Interviewer: The starting design is an antibody Fv against RraB, a ribonuclease E inhibitor from Pseudoalteromonas.

Target sequence: MMEEFPNDDDGRTLKELAQYGIKTGSKIDIEFYCYAKDLTTAKSICDEKFVSDNYETDIFENEEADSSLESISVYFKKNVILNYENVINEQLELNRILSEFGTKCDGWGALIDSPNS

Starting Fv: VH: QVQLQESGPGLVKPSETLSLTCSISGVSVSDVLLSWIRQSPGKGLEWIGYIQDGETTNYNPSLKSRLTISVDTSKNQFSLKITSVTAADTAVYYCASTQGGVPLLLLYWGQGTPVTVSS VL: EIVLTQSPATLSVSPGGRASLSCRASQSIENFLSWYQQKPGQAPRLVIYGAYFRVTDISPRFSGSRSGTDFNLTISRMQSGDFAVYFCQQSYDDTWTFGQGTKLEIK

The two are predicted to dock like this:
Amino acid sequence: MMEEFPNDDDGRTLKELAQYGIKTGSKIDIEFYCYAKDLTTAKSICDEKFVSDNYETDIFENEEADSSLESISVYFKKNVILNYENVINEQLELNRILSEFGTKCDGWGALIDSPNS
Amino acid sequence: QVQLQESGPGLVKPSETLSLTCSISGVSVSDVLLSWIRQSPGKGLEWIGYIQDGETTNYNPSLKSRLTISVDTSKNQFSLKITSVTAADTAVYYCASTQGGVPLLLLYWGQGTPVTVSS
Amino acid sequence: EIVLTQSPATLSVSPGGRASLSCRASQSIENFLSWYQQKPGQAPRLVIYGAYFRVTDISPRFSGSRSGTDFNLTISRMQSGDFAVYFCQQSYDDTWTFGQGTKLEIK
Repeated sequence: MMEEFPNDDDGRTLKELAQYGIKTGSKIDIEFYCYAKDLTTAKSICDEKFVSDNYETDIFENEEADSSLESISVYFKKNVILNYENVINEQLELNRILSEFGTKCDGWGALIDSPNS
Repeated sequence: QVQLQESGPGLVKPSETLSLTCSISGVSVSDVLLSWIRQSPGKGLEWIGYIQDGETTNYNPSLKSRLTISVDTSKNQFSLKITSVTAADTAVYYCASTQGGVPLLLLYWGQGTPVTVSS
Repeated sequence: EIVLTQSPATLSVSPGGRASLSCRASQSIENFLSWYQQKPGQAPRLVIYGAYFRVTDISPRFSGSRSGTDFNLTISRMQSGDFAVYFCQQSYDDTWTFGQGTKLEIK
């Protein structure tokens, strides 16, 4: 069964997931991410009420960054019904908040269950 | 919860047939991809072959002439036979399974069973 | 047959440090690359799939990346449980192959 996906980054991600058998309509953990300029900014993003109310968050410091553009990563995990509309809408809502911090959602992925979860 | 367990003789004589069974619980052998993988100090991890949905087999070409992978749906088991074994077939043998609906990712592994080919 | 070449063979890192492990494919495999962790006496455990995607409960300290046919696994802020052998594996074609492994050991 072939699924039709929009020809953009999100559509390509959905196509890649479908090639692994992770189909649209599945209820699955999605993890979005962005890059923050520093740790203070990353913590402020995670403390935003909309973010803290809707996502499990984590911050990753890259102690050996050779590029100033990717020194701090912020992750946003949420269980969603996987489809293009939901993925787009979550990113739009995140970006409304993230724009106040000079950043944007830079991608996302699905988290498959481990044998221990 | 999907669980896999390998079983079979740990010692096989050269030129004879290596025969292993993997017992599966938590999912039907007909609903997943099931694979044999072996690991040796000389070759590391080597994919042997798989059976998908209890029907379609795919074998590593380097071993294909000596391999049979089959299922027993009544016992929910799948098996491996390698004929004409040599010392090069000495390894730890693992069975592994996909999660239903995610057919390319080996999420569940057995503990492995060592097989030595020695006279 | 698609060959996956891992480097280095052994990498020594202090606890709290950062490891970068390389896997190079002999041809394009798109994003059909997975990373497995194996501790002594245990079966391999899937940690990254699709070049980038973490399995649930794998720490974001684990990060996968790709540039063409070059794939990397980066582990930051190394913890005692991260010292293991790591294998890459491709599922792009009908003949699945593994890299030869990188042993990540305490310095």

With each chain numbered sequentially, how does it sit?

Designer: Heavy-chain CDR-H3 and light-chain CDR-L1 and CDR-L2 gather around target Y20, on a helix that also presents T13, E16 and Q19. CDR-H3 and CDR-L2 also meet the target loop from I112 to P115, while light-chain framework arginines reach target E63 and E64. These structures and binding effects, however plausible, are computed rather than measured.

Interviewer: What happens with light-chain G50→V?

Designer: The glycine's backbone hydrogen-bonds to target Y20. With valine, predicted affinity is lower, and the starting design remains the parent sequence. No reliable pose emerges, so I can only infer that a branched side chain is too bulky this close to the helix.

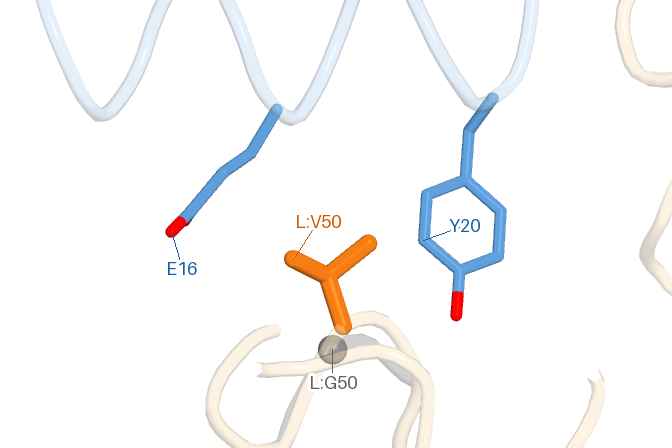
Light-chain G50→V near target E16 and Y20, with the old side chain gray, the new one orange and target residues blue. These views use one predicted model apiece and draw its polar contacts as dashes; the text follows the consensus of the predictions, so the two can differ.

Interviewer: And light-chain N31→H + V55→E?

Designer: N31 hydrogen-bonds to target E16 and, through its backbone, to Y20; V55 rests against target I112 and S114. The predicted effect is strongly negative, so neither is kept. The pose is again uncertain. Histidine may disrupt the hydrogen bonds, or glutamate may put charge against a hydrophobic neighbor, but this design cannot separate the two.

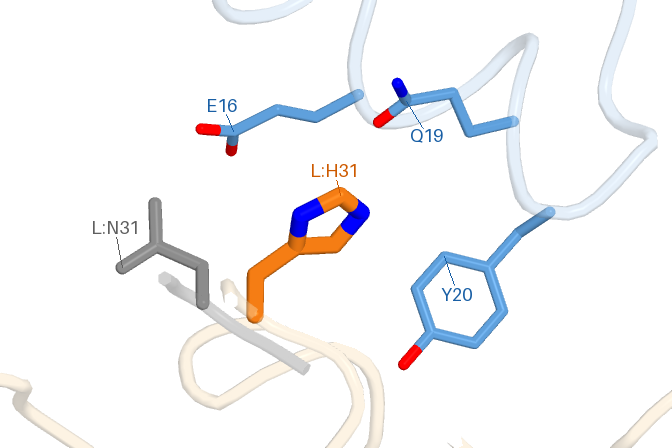
Light-chain N31→H with target E16, Q19 and Y20.

Interviewer: How about heavy-chain L107→Q + light-chain F32→L?

Designer: L107 touches target I112, and F32 lies against target Q19 and Y20. Predicted affinity is higher, and both changes enter the parent sequence. Q107 keeps the I112 contact, hydrogen-bonds to the target D113 backbone, and uses its own backbone to bond with S114. L32 keeps the phenylalanine's partners. Nearby, light-chain E30 gains a hydrogen bond to target Q19, and light-chain L33 replaces N31 in bonding to Y20. An amide plausibly suits the loop's exposed backbone, though neither change can claim the credit alone.

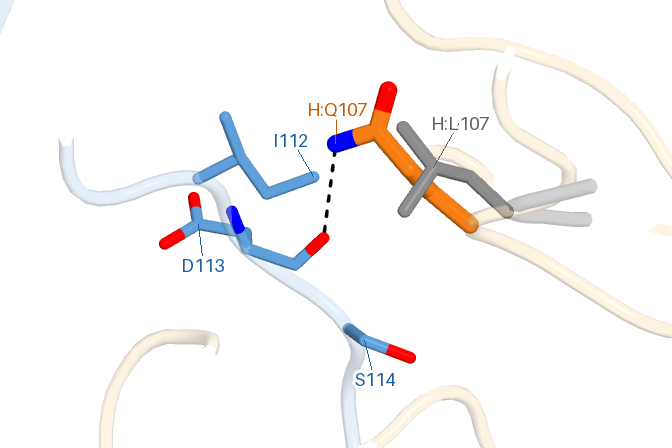
Heavy-chain L107→Q with target I112, D113 and S114.

Interviewer: What does light-chain Y52→R do?

Designer: The tyrosine only grazes target E16. This change has a large positive predicted effect and joins the parent sequence. Arginine forms a salt bridge with E16 and a hydrogen bond with target T13. A long, positive side chain seems to complement this acidic spot, enough to outweigh the loss of light-chain N31's hydrogen bond to E16 and light-chain R77's salt bridge to target E63.

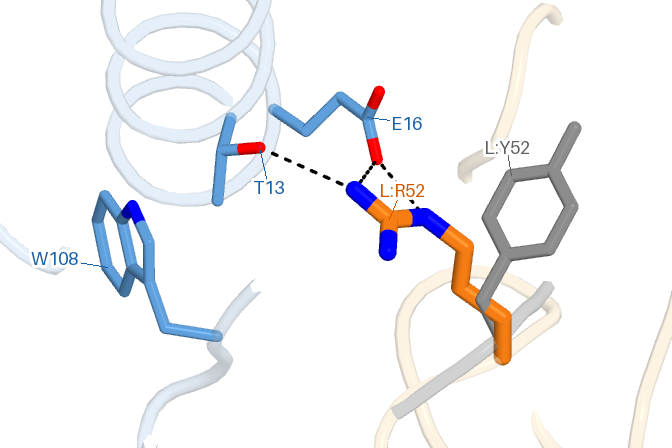
Light-chain Y52→R with target T13, E16 and W108.

Interviewer: Take heavy-chain L105→T + light-chain L32→I.

Designer: L105 contacts target Y20 and I112, and L32 contacts Q19 and Y20. Predicted affinity is about level, so the parent sequence stands. Threonine loses I112 but still reaches Y20, and isoleucine keeps both partners. Preserving the cover over Y20 may be what matters.

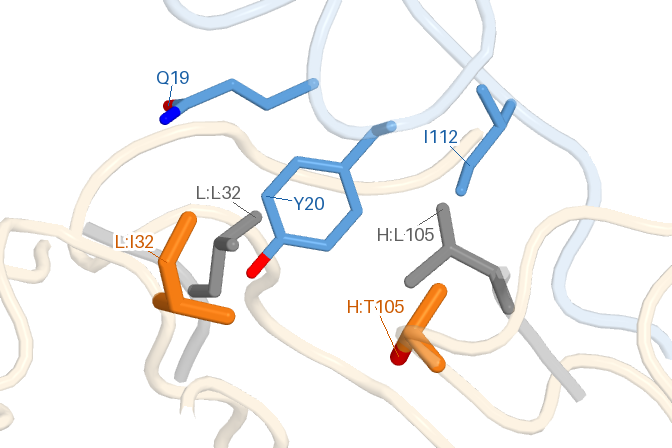
Light-chain L32→I + heavy-chain L105→T with target Q19, Y20 and I112.

Interviewer: What about light-chain T56→D?

Designer: T56 hydrogen-bonds to the target I112 backbone through both its side chain and its backbone. The predicted effect is neutral, and threonine stays. Aspartate retains the backbone bond, touches target L111 and forms a salt bridge with target K77. It also loses the side-chain bond to I112 and approaches the like-charged target D29, so gains and costs probably cancel.

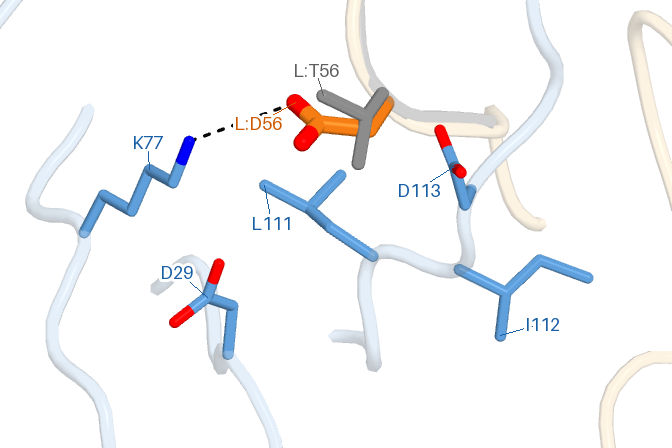
Light-chain T56→D with target D29, K77, L111, I112 and D113.

Interviewer: How does heavy-chain L104→M fare?

Designer: The leucine leans on target Y20. Methionine leaves predicted affinity essentially unchanged and is not adopted. It only brushes Y20, which suggests that a snug fit here contributes little.

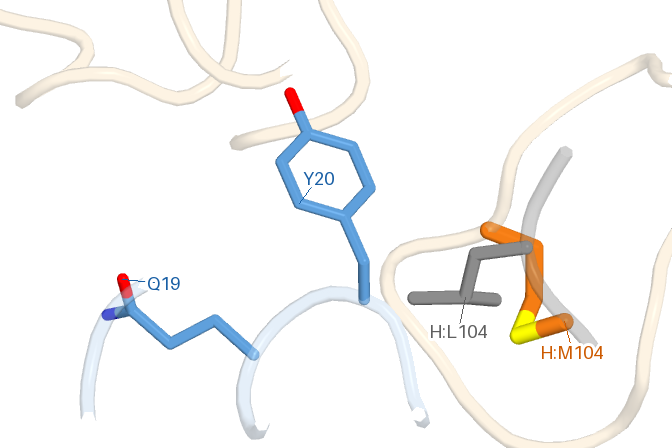
Heavy-chain L104→M with target Q19 and Y20.

Interviewer: And heavy-chain Y108→S?

Designer: Y108 lies against target P115. There is no clear shift in predicted affinity, and the parent sequence keeps tyrosine. Serine hardly reaches P115, while light-chain L46 replaces R45 in hydrogen-bonding to target S114. The ring's contact with proline appears dispensable.

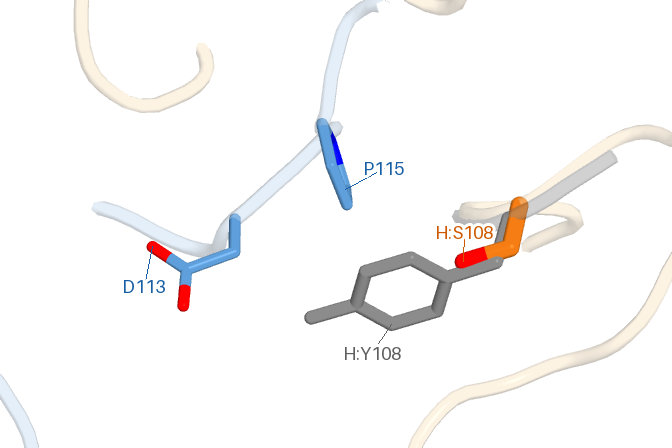
Heavy-chain Y108→S with target D113 and P115.

Interviewer: What comes of heavy-chain T98→V + V102→L?

Designer: T98 has no lasting target contact, and V102 touches target I22. Together the changes have a neutral predicted effect, so neither carries forward. V98 still makes no steady contact, and L102 meets the same I22, so the added hydrophobic bulk seems to find no new partner. Heavy-chain Q107 also loses its contacts with target I112 and S114, while light-chain L46 gains a bond to S114.

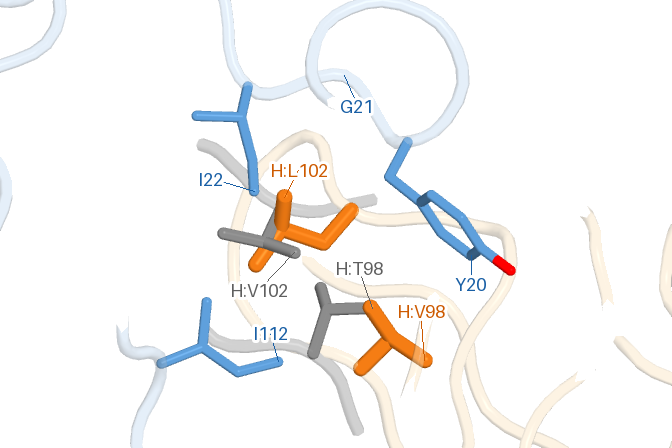
Heavy-chain V102→L + T98→V with target Y20, G21, I22 and I112.

Interviewer: Suppose the change is heavy-chain L104→V.

Designer: That shortens the leucine resting on target Y20. Predicted affinity stays about the same, and leucine remains. Valine still contacts Y20; taken with methionine, this suggests some freedom among nonaromatic hydrophobic side chains.

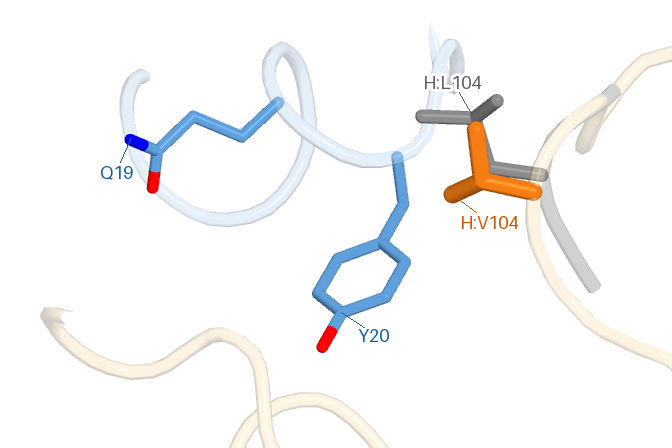
Heavy-chain L104→V with target Q19 and Y20.

Interviewer: And heavy-chain L104→F + light-chain L32→R?

Designer: Both leucines touch target Y20, and L32 also meets Q19. This design has lower predicted affinity and is set aside. Phenylalanine only skims Q19 and Y20, whereas arginine contacts both. The ring may fit poorly, or the charge may be unwelcome beside Y20. Weak contact alone does not explain it, since methionine at heavy-chain 104 has that too without a predicted penalty.

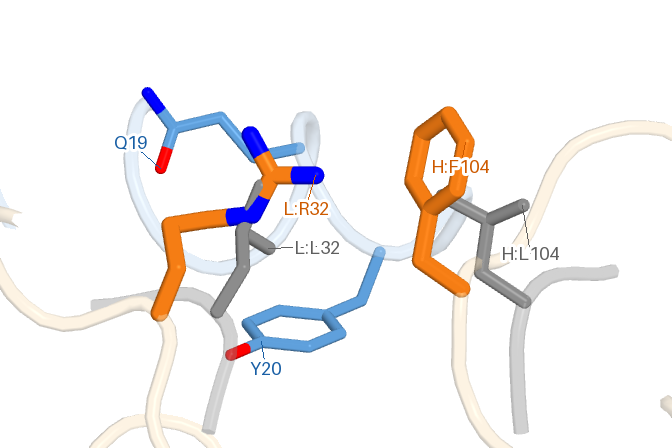
Light-chain L32→R + heavy-chain L104→F with target Q19 and Y20.

Interviewer: What does heavy-chain P103→T bring?

Designer: In the parent sequence, the proline touches target G21. The predicted effect is positive, and threonine carries forward. T103 sits against target Y20 and forms a backbone-to-backbone hydrogen bond with it. Proline has no backbone NH and restricts the loop, so replacing it plausibly allows that bond. Heavy-chain Y108 also gains contact with target D113, while light-chain L33 loses its bond to Y20.

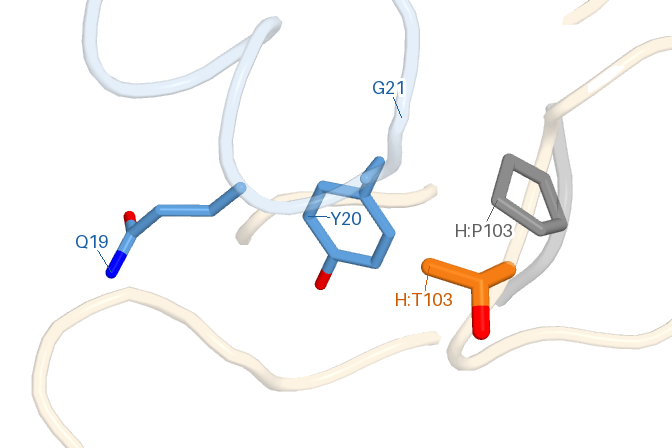
Heavy-chain P103→T with target Q19, Y20 and G21.

Interviewer: How about light-chain G50→A?

Designer: The glycine still has its backbone hydrogen bond to target Y20. Alanine makes no appreciable difference to predicted affinity, so glycine stays. It preserves the bond and adds contact with Y20, but light-chain R52 loses its bond to target T13, and light-chain F53 loses contact with E16. There seems to be room for a methyl group, though apparently not for valine.

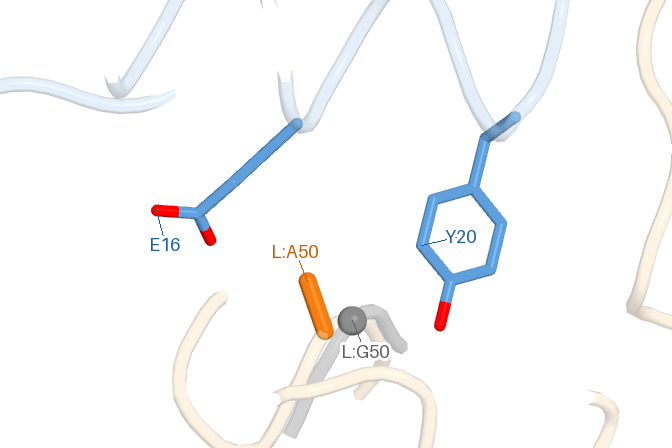
Light-chain G50→A with target E16 and Y20.

Interviewer: And light-chain R52→K?

Designer: The arginine bonds to target T13 and pairs with E16. With lysine, predicted affinity holds roughly steady, and the parent sequence is unchanged. The salt bridge survives, the T13 bond goes, and light-chain N31 regains its hydrogen bond to E16. That points to positive charge as the main benefit of this position.

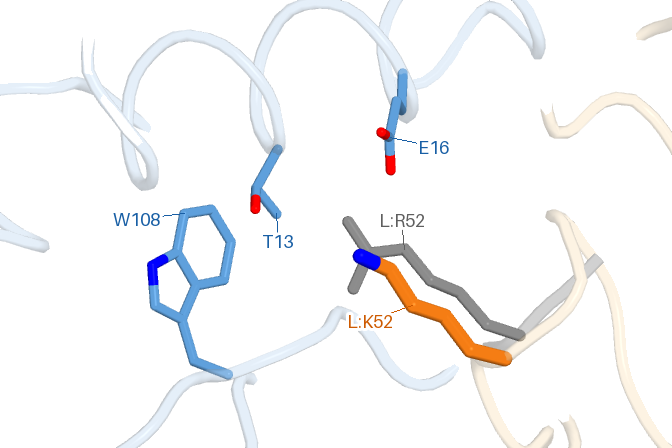
Light-chain R52→K with target T13, E16 and W108.

Interviewer: Which design is best overall?

Designer: The one with heavy-chain P103→T + L107→Q and light-chain F32→L + Y52→R. Its predicted affinity is much higher than the starting design's, and its interface is modelled with confidence.

Final Fv: VH: QVQLQESGPGLVKPSETLSLTCSISGVSVSDVLLSWIRQSPGKGLEWIGYIQDGETTNYNPSLKSRLTISVDTSKNQFSLKITSVTAADTAVYYCASTQGGVTLLLQYWGQGTPVTVSS VL: EIVLTQSPATLSVSPGGRASLSCRASQSIENLLSWYQQKPGQAPRLVIYGARFRVTDISPRFSGSRSGTDFNLTISRMQSGDFAVYFCQQSYDDTWTFGQGTKLEIK

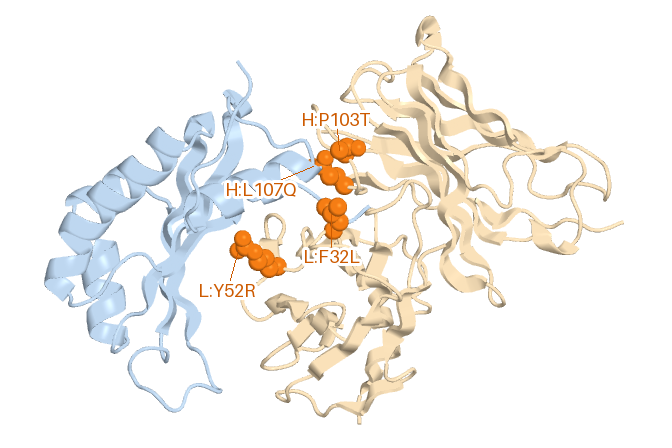
The whole final complex, with the target pale blue, the binder pale orange and side chains that differ from the start as orange spheres.

Interviewer: So what does this target want from a binder?

Designer: The predictions favor arginine or lysine at light-chain 52, facing target E16. Around target Y20, they favor glycine or alanine at light-chain 50, threonine over proline at heavy-chain 103, and moderate, uncharged side chains at heavy-chain 104 and 105 and light-chain 32.

Along the target's I112 loop, the favored design has hydrogen bonds from heavy-chain Q107 and light-chain T56, with hydrophobic contact from light-chain V55. Light-chain Y49 and F53 cover target L17 and its neighbors, and light-chain R54 and R18 pair with target E31 and E64, though those four binder positions are not varied here.

The predictions argue against valine at light-chain 50, against light-chain N31→H + V55→E, and against heavy-chain L104→F + light-chain L32→R, without showing which member of either pair is responsible.